# Redesigning a helical minibinder against a CYTH domain

An exposed phenylalanine is the most distinctive feature of this site: a flat, greasy ring on a strand of the target, with a charged arginine close by on a helix. The target is the CYTH domain-containing protein from a Phycisphaerales bacterium, and the binder is a 63-residue helical minibinder. Nothing here has been tested at the bench: the structures are computed, and every effect on binding is a model's prediction.

Target sequence: MNDAMQEIERKFLVPVLPPDLAPTRRRDIDQGYVAVDGATEVRVRRTDDRYLIAVKSGGGMVRTEVEFEIDRARFAALWELCTGRRLAKHRLDIPHGSHLIEVDVYEGPLAGLIVAEVEFASAQEAEAFTPPSWFGRDITDDLAFKNSALSKLKAPPPG

Starting binder sequence: GKSLKERHFEALEEEGIDPENFDAIMKFLLENFEIKEEDLDDLIEIIVILRELMEKKKARKAQ

Structure prediction before any mutation:
């Protein structure tokens, strides 16, 4: 087991989604935050017909995360606790060279927001990544675009 | 044997962690307990109870 959990990803705004992408997969996602306090987030998510709860917490050197599948009834009960902290999107998987681009197309109040995410095996790979021309501004470190922050908005953040 | 909830509660008392501090309690839980699928009901119960306490605390402070 690793001594620390690492997530190495970059995120980009997508001003206009190209019409000729060939997604290999689409998932419909509803996401809500049961609680956010300090470094701790408790999230429930429906991805198509699967339901998950995730708890992220941390401080100091190591951030921890647990994730479990839950049934539909448990999801529905927890979802009621997420009022004012929900978002909806669909996710498109788009192969790009040796990478997989996940494009999130936000819906409802956030309609018009499109975000591309790419996960990397290392910081060197992330730094060497050449974004496709249809990627816009790099928002990797922009806290306004964290999903927990987005879940509270009535419109997309300014570009 | 003792449930996750019972073990967690006992450990919190020994450490003197504020029982209304959601962030501290969840951090302690995740850092000090291996949480398995069999613990899921207890985990969710802990989360819901602590969330309710946190929301009540916020409501009192807003008055």
């Amino acid at each position: 087991m690793n001594d620390a959990m690492q997530e190495i990803e970059r995120k980009f705004l997508v001003p206009v989604l190209p019409p000729d992408l060939a997604p290999t997969r689409r998932r419909d996602i509803d996401q809500g935050y049961v609680a956010v306090d300090g470094a701790t987030e408790v999230r429930v998510r429906r991805t198509d017909d699967r339901y998950l709860i995730a708890v992220k917490s941390g401080g100091g050197m190591v951030r921890t995360e647990v994730e479990f599948e839950i049934d539909r009834a448990r999801f529905a009960a927890l979802w009621e606790l997420c009022t004012g902290r929900r978002l909806a999107k669909h996710r498109l998987d788009i192969p790009h060279g040796s990478h997989l681009i996940e494009v999130d197309v936000y819906e409802g109040p956030l309609a018009g927001l499109i975000v591309a995410e790419v996960e990397f095996a290392s910081a060197q790979e992330a730094e060497a990544f050449t974004p496709p021309s249809w990627f816009g501004r790099d928002i990797t470190d922009d806290l306004a675009f964290k999903n927990s922050a987005l879940s509270k908005l009535k419109a997309p953040p300014p570009g | 044997g003792k449930s996750l909830k019972e073990r967690h509660f006992e450990a919190l008392e020994e450490e003197g962690i504020d029982p209304e501090n959601f962030d501290a309690i969840m951090k302690f839980l995740l850092e000090n307990f291996e949480i398995k699928e069999e613990d899921l009901d207890d985990l969710i119960e802990i989360i819901v109870i602590l969330r309710e306490l946190m929301e009540k605390k916020k409501a009192r402070k807003a008055q």

The phenylalanine is F68 of the target, and the arginine is R74. In the starting model, the binder covers F68 with I35, E37, L40 and L43, while its D41 forms a salt bridge with R74. Elsewhere, binder F22 and D23 sit over the target's turn from D37 to T40, binder L30 meets a strand surface made by V55, S57 and V66, and binder R51 reaches V34 and L81. Each trial below changes the running best, which at first is the starting design.

## Trial 1: L30V

L30 sits on helix 2 of the binder, where its side chain rests against V55, S57 and V66 of the target. The substitution L30V keeps the residue greasy but shortens it. L30V in the binder: predicted to be likely on par with the running best, which stays as it was. V30 still meets V55 and V66 but gives up S57. The likely reason is that a smaller hydrophobic side chain still suits the two valines, and S57, being polar, offers a greasy residue little to lose.

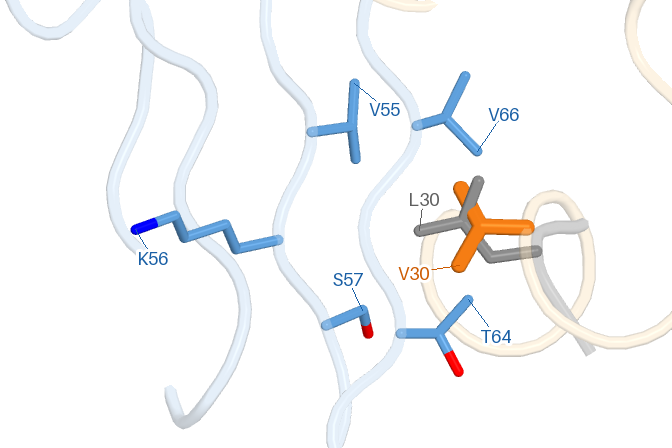
Close-up of L30V, with the old side chain in gray, the new one in orange and the target's residues, including V55, S57 and V66, in blue. Dashes in these pictures mark polar contacts in a single prediction; only those that persist from model to model count as bonds in the text.

## Trial 2: R51Q

R51 lies on helix 3 of the binder. Its side chain hydrogen-bonds to the backbone of V34 and L81 on the target and lies against both residues, though it also sits near the target's R85, a like charge. R51Q removes the charge and keeps a polar side chain. Following R51Q, the modelled binder–target complex shows unchanged binding, and the running best stands. Q51 keeps its hydrogen bond to the backbone of V34 and loses L81. Perhaps relief from the like charge of R85 offsets the lost contact.

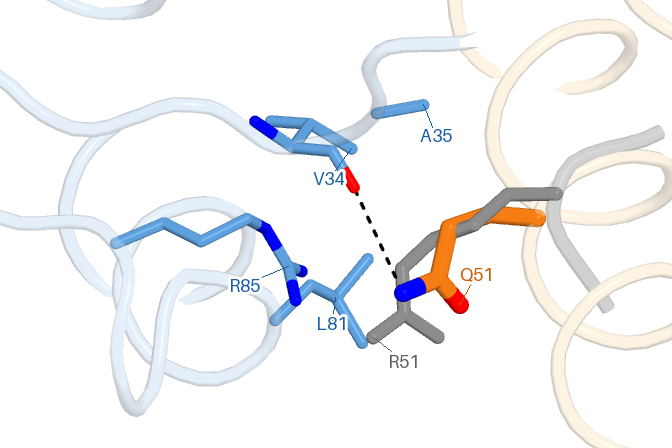
Close-up of R51Q near V34, L81 and R85 of the target.

## Trial 3: L30Y

This trial returns to L30, the leucine against V55, S57 and V66, and replaces it with a larger aromatic residue that carries a hydroxyl. Entry for L30Y; relative to the running best, binding deteriorates sharply in the prediction, so leucine stays. The contacts alone would not suggest this. Y30 still touches V55, S57 and V66, adds E65, and its side chain hydrogen-bonds to the backbone of V55. A plausible reading is that tyrosine is too bulky for a spot that takes leucine or valine, and that the extra hydrogen bond does not make up for it.

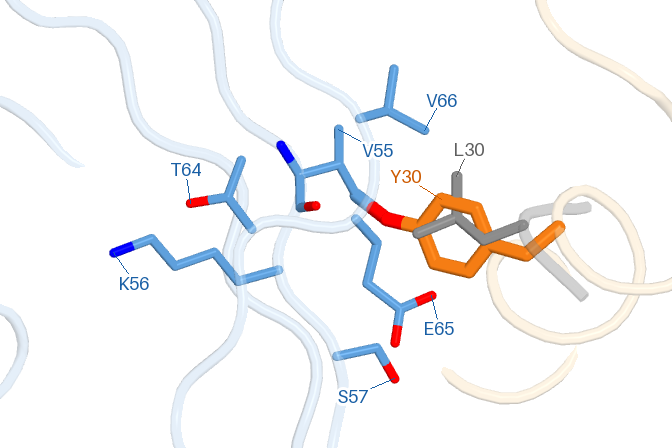
Close-up of L30Y near V55, S57, E65 and V66 of the target.

## Trial 4: I47Y

I47 is on helix 3 of the binder, and its one steady partner is V42, on a strand of the target. I47Y puts a large aromatic ring where a compact aliphatic side chain was. Once I47Y is made, the binder is predicted to grip the target far more loosely than the running best does, and the substitution is dropped. The model cannot place this variant on the target with any confidence, so no new contacts can be read from it. The added size is the likeliest culprit, but without a reliable pose that remains a guess.

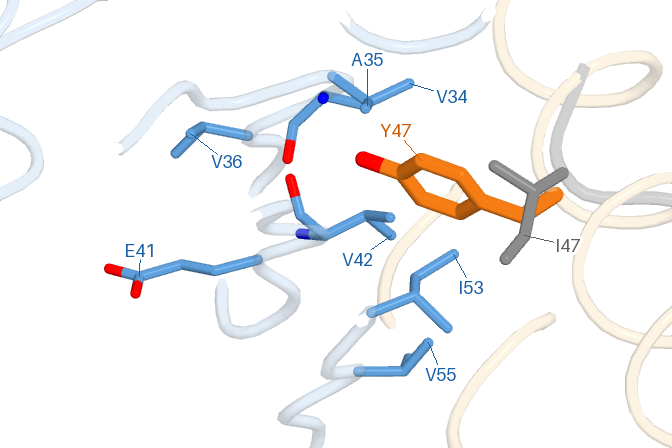
Close-up of I47Y, with the variant laid onto the earlier design's pose, near V42, I53 and V55 of the target.

## Trial 5: L30H

L30 is changed once more, this time to histidine, a polar ring in place of the leucine that covers V55, S57 and V66. L30H in the binder: by prediction, likely a much poorer binder than the running best, which is kept. H30 only grazes T64 and V66. Two contacts also vanish elsewhere: binder D23 no longer lies against D37, and binder E37 no longer reaches F68. A polar side chain is probably a poor match for the valines here.

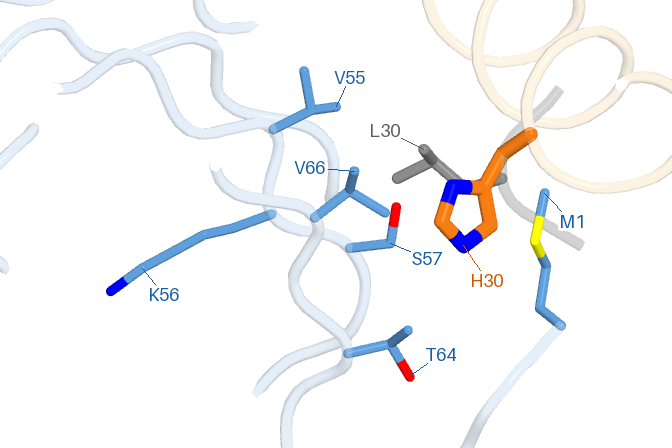
Close-up of L30H near V55, S57, T64 and V66 of the target.

## Trial 6: H8A

H8 belongs to helix 1 of the binder and has no steady contact with the target. H8A trims it to a small, nonpolar side chain. Following H8A, the binder–target complex shows improved binding in the prediction, and the variant becomes the running best, so A8 is carried forward. A8 makes no steady contact with the target either, which means the interface does not explain the gain. Alanine favors helices, so a steadier helix 1 is one possibility.

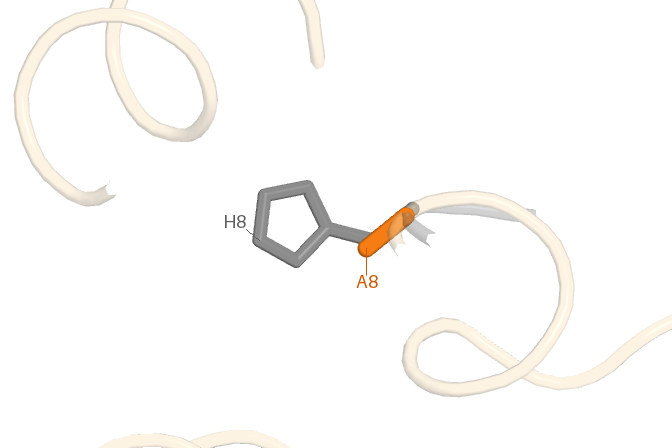
Close-up of H8A, where no target residue is close enough to be drawn.

## Trial 7: L40I

L40, on helix 3 of the binder, lies against F68 and the neighboring I70 of the target. L40I keeps the same number of carbons but moves the branch closer to the backbone. Entry for L40I; relative to the running best, predicted binding persists unchanged, and the design with A8 alone is retained. I40 holds on to F68 and lets go of I70. Presumably the greasy contact with the phenylalanine ring is enough to preserve the predicted result.

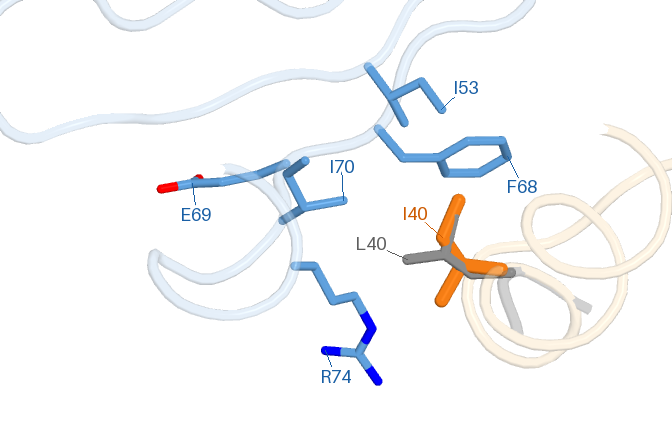
Close-up of L40I near F68 and I70 of the target.

## Trial 8: D41N

D41, also on helix 3 of the binder, forms the salt bridge with R74 of the target. D41N takes away the negative charge while leaving the size and polarity much the same. Once D41N is made, the binder is expected to grip the target about as tightly as the running best does, and aspartate stays in place. N41 hydrogen-bonds to R74 instead, while the neighboring L40 loses its contact with I70. It seems that a neutral polar partner can satisfy this arginine about as well as a charged one, at least in the model.

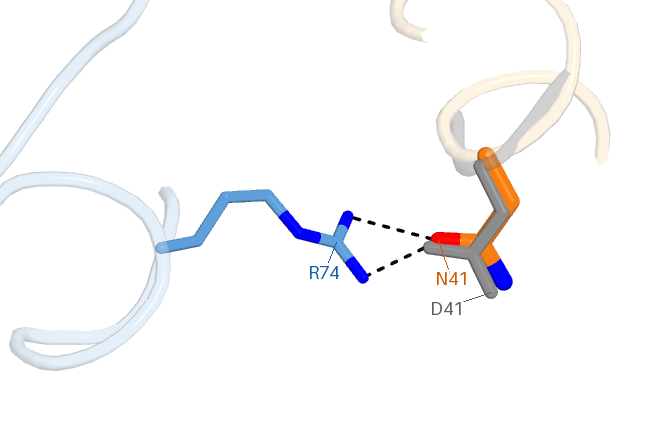
Close-up of D41N near R74 of the target.

## Trial 9: E37P

E37 stands near the start of helix 3 in the binder and lies against F68 of the target. E37P swaps a flexible, charged side chain for a rigid, nonpolar one. E37P in the binder: likely on par with the running best, according to the model, so the glutamate remains. P37 still touches F68. Proline is often tolerated in the first turn of a helix, which may be why the change does no visible harm.

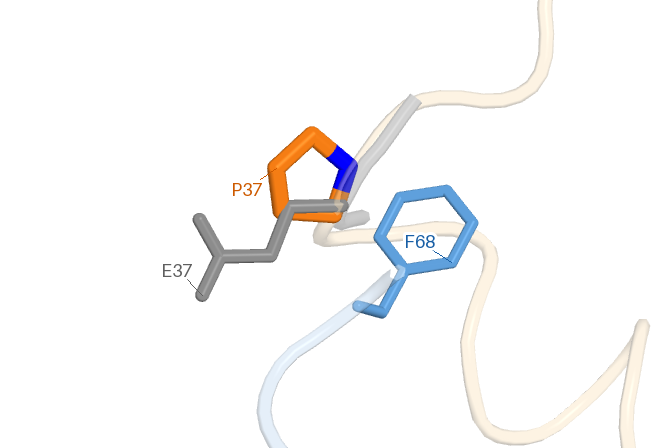
Close-up of E37P near F68 of the target.

## Trial 10: E37F

At the same position, E37F sets an aromatic ring against F68 in place of the glutamate. Following E37F, the binder–target complex shows unchanged binding in the prediction, and the running best is not replaced. F37 meets F68, as the glutamate did. Nearby, binder L40 picks up a contact with R74 while binder I44 loses its own. The new ring probably adds little because F68 is already covered by several greasy binder residues.

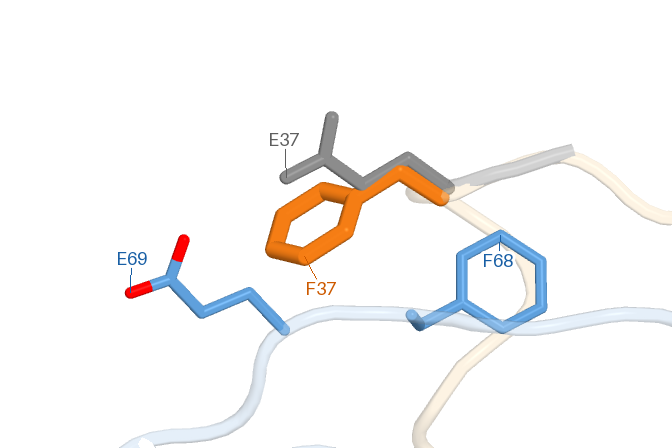
Close-up of E37F near F68 and E69 of the target.

## Trial 11: R51E

R51 is the helix 3 residue whose side chain hydrogen-bonds to the backbone of V34 and L81 and sits near R85. R51E reverses its charge. Entry for R51E; relative to the running best, binding deteriorates in the prediction, and the arginine is kept. E51 merely skims V34, L81 and R85, and both hydrogen bonds are gone. Their loss is the likely cause, since the glutamine tried earlier kept one of them and held level. The opposite charge of R85 evidently does not compensate in the model.

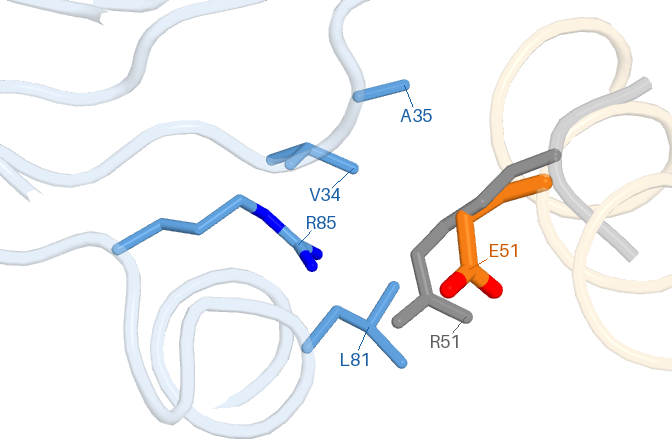
Close-up of R51E near V34, L81 and R85 of the target.

## Trial 12: D23P

D23, on helix 2, is the binder's most heavily bonded residue. Its backbone hydrogen-bonds to D37, and its side chain hydrogen-bonds to T40 and to the backbone of A39 and T40. It also lies against D37 and G38. D23P replaces all this with a rigid, nonpolar residue. Once D23P is made, the binder is predicted to grip the target more loosely than the running best does, and the aspartate stays. P23 touches D37 and T40 but forms no hydrogen bond. Contacts from binder E37 to F68 and from binder M54 to D37 also disappear. The lost hydrogen bonds are the likely reason, as proline has no polar side chain to replace them.

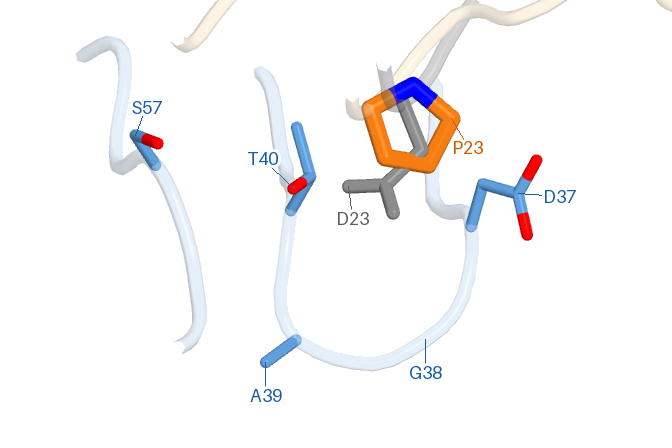
Close-up of D23P near D37, G38, A39 and T40 of the target.

## Trial 13: F22Y

F22, next to D23 on helix 2 of the binder, lies against A35, D37, T40 and V42 of the target. F22Y keeps the ring and adds a hydroxyl. F22Y in the binder: likely a poorer binder than the running best, in the model's estimate, so the phenylalanine remains. Y22 touches the same four residues, so the contacts do not account for the drop.

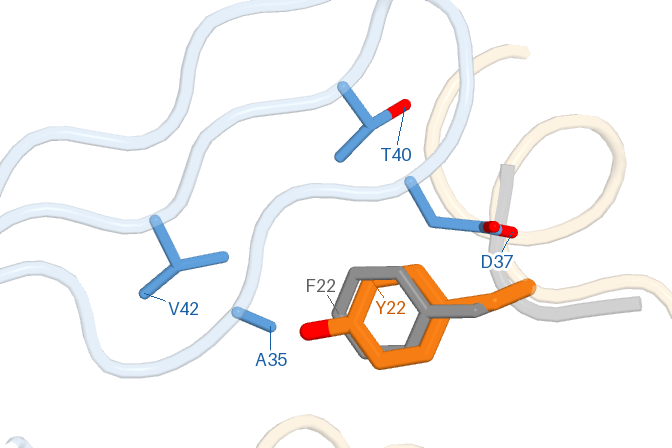
Close-up of F22Y near A35, D37, T40 and V42 of the target.

## Trial 14: I25S

I25 is on helix 2 of the binder but has no steady contact with the target. I25S exchanges a greasy side chain for a small polar one. Following I25S, the binder–target complex shows improved predicted binding, and the running best now carries both A8 and S25. S25 does not touch the target either. The contacts leave the gain unexplained; an effect on the binder itself, such as removing an exposed greasy side chain, is possible but unproven.

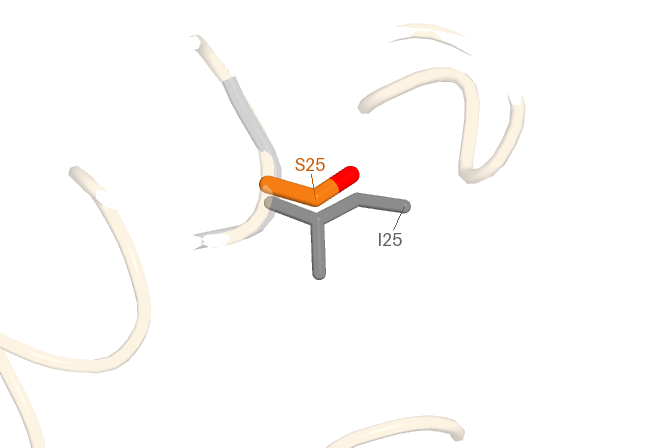
Close-up of I25S, where no target residue is close enough to be drawn.

## Trial 15: E37Y

E37 still lies against F68 in the new running best. E37Y offers that phenylalanine an aromatic ring with a hydroxyl. Entry for E37Y; relative to the running best, binding persists unchanged in the prediction, and E37 is retained. Y37 keeps the contact with F68, while binder D23 loses its side-chain hydrogen bond to the backbone of A39. Position 37 probably tolerates such different side chains because F68 has other greasy partners.

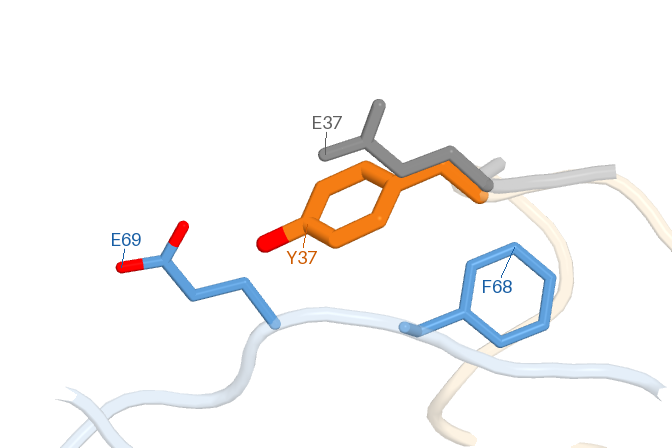
Close-up of E37Y near F68 and E69 of the target.

## Trial 16: F22Y

The substitution of trial 13 is made again, now with S25 in the background. Here F22 touches A35, D37, T40 and V42 as before, and its backbone also hydrogen-bonds to D37. Once F22Y is made, the binder should, by prediction, grip the target about as tightly as the running best does, and the phenylalanine is left in place. Y22 keeps every one of those contacts, including the backbone hydrogen bond. The only difference in sequence from the earlier test is S25, but the contacts do not show why it would make tyrosine more acceptable.

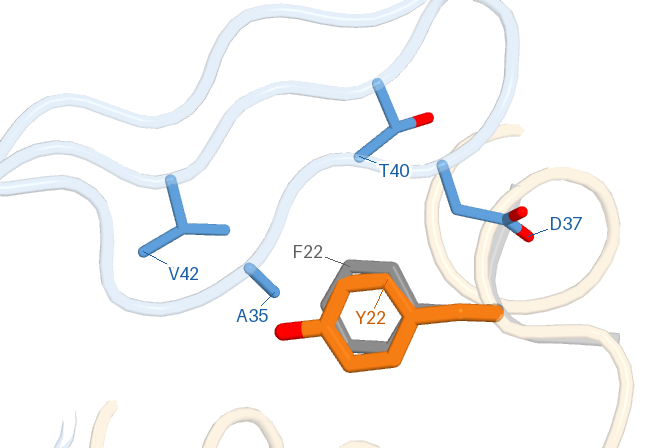
Close-up of F22Y, in the design that carries S25, near A35, D37, T40 and V42 of the target.

## Trial 17: K36L

K36 sits in the loop before helix 3 of the binder, within glancing reach of N2 and F68 of the target. K36L trades its positive charge for a greasy side chain. K36L in the binder: likely on par with the running best, as modelled, so the lysine stays. L36 has only a marginal contact with F68 and none with N2. A side chain so loosely engaged probably has little influence, whatever its chemistry.

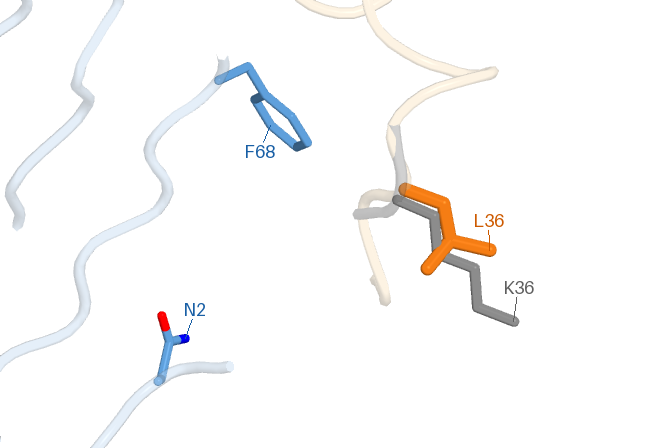
Close-up of K36L near N2 and F68 of the target.

## Trial 18: K27I

K27, on helix 2 of the binder, lies at the margin of the interface, with faint contact to T40 and S57. K27I replaces the long charged chain with a shorter, branched, greasy one. Following K27I, the binder–target complex shows unchanged binding in the model, and K27 is kept. I27 makes equally faint contact with T40 and S57, and with G59 as well. The likely explanation is that neither residue is buried enough to matter much.

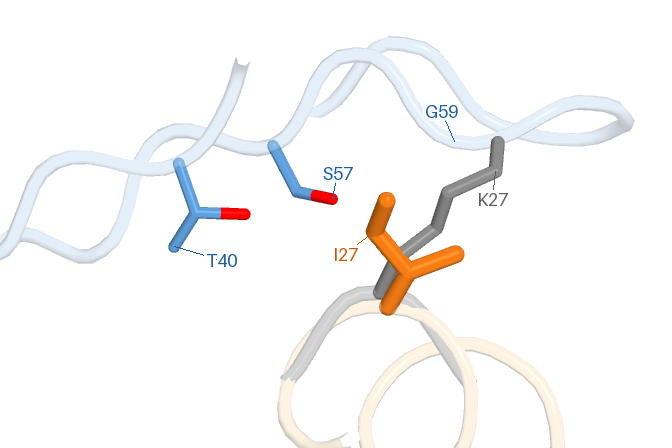
Close-up of K27I near T40, S57 and G59 of the target.

## Trial 19: M54F

M54, on helix 3 of the binder, lies against D37 of the target. M54F substitutes a rigid ring for the flexible methionine. Entry for M54F; relative to the running best, predicted binding persists unchanged, and methionine remains. F54 still touches D37, but binder D23 loses its contact with G38 and its side-chain hydrogen bond to the backbone of A39. The retained contact with D37 may be enough to hold the prediction level.

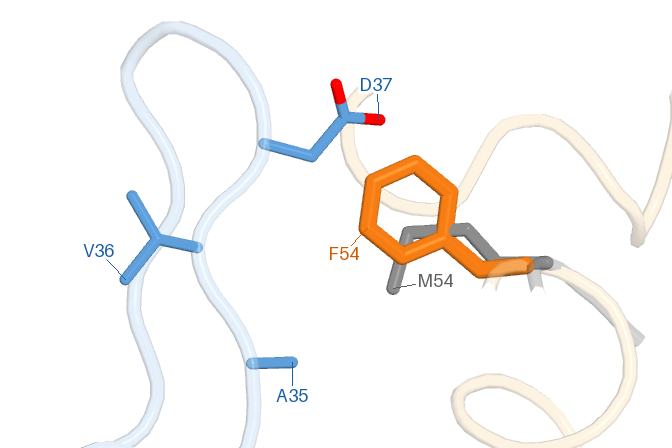
Close-up of M54F near A35, V36 and D37 of the target.

## The final design

The overall best is the starting design with H8A + I25S, and it is predicted to bind far better than the start. Each substitution helped in turn, though neither touches the target.

Final binder sequence: GKSLKERAFEALEEEGIDPENFDASMKFLLENFEIKEEDLDDLIEIIVILRELMEKKKARKAQ

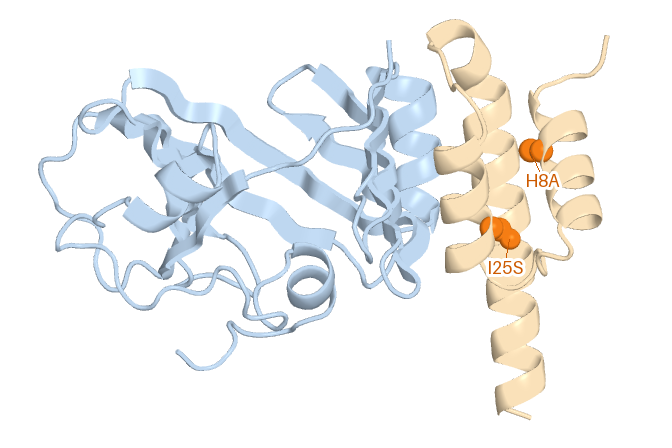
The whole final complex, with the target in pale blue, the binder in pale orange and the side chains that differ from the start shown as orange spheres.

## What this target wants from a binder

The predictions favor a binder that meets the turn from D37 to T40 with hydrogen bonds. In the binder, D23 does this work, and proline there is predicted to weaken binding. Beside it, position 22 calls for an aromatic ring. Phenylalanine is the safer choice, since tyrosine scored worse in one background and level in another.

Over V55 and V66, position 30 wants a modest aliphatic side chain. Leucine and valine are predicted to serve equally, while tyrosine and histidine cost a great deal. Position 47, facing V42, suits isoleucine; tyrosine is best avoided there, though the reason is uncertain without a trustworthy pose.

Near V34 and L81, position 51 needs a side chain that can hydrogen-bond to the target's backbone. Arginine and glutamine both qualify in the model, and glutamate does not. R74 accepts either aspartate or asparagine at position 41.

F68 wants greasy cover, which I35, L40 and L43 provide. Isoleucine does as well as leucine at position 40, and position 37 is permissive, with glutamate, proline, phenylalanine and tyrosine all predicted level. Positions 27, 36 and 54 also tolerate the single changes tried, so they offer freedom more than leverage.

The last lesson lies outside the interface. Both predicted gains come from residues that never steadily touch the target, so positions away from the contact surface deserve attention too, even when the contacts cannot say why they help.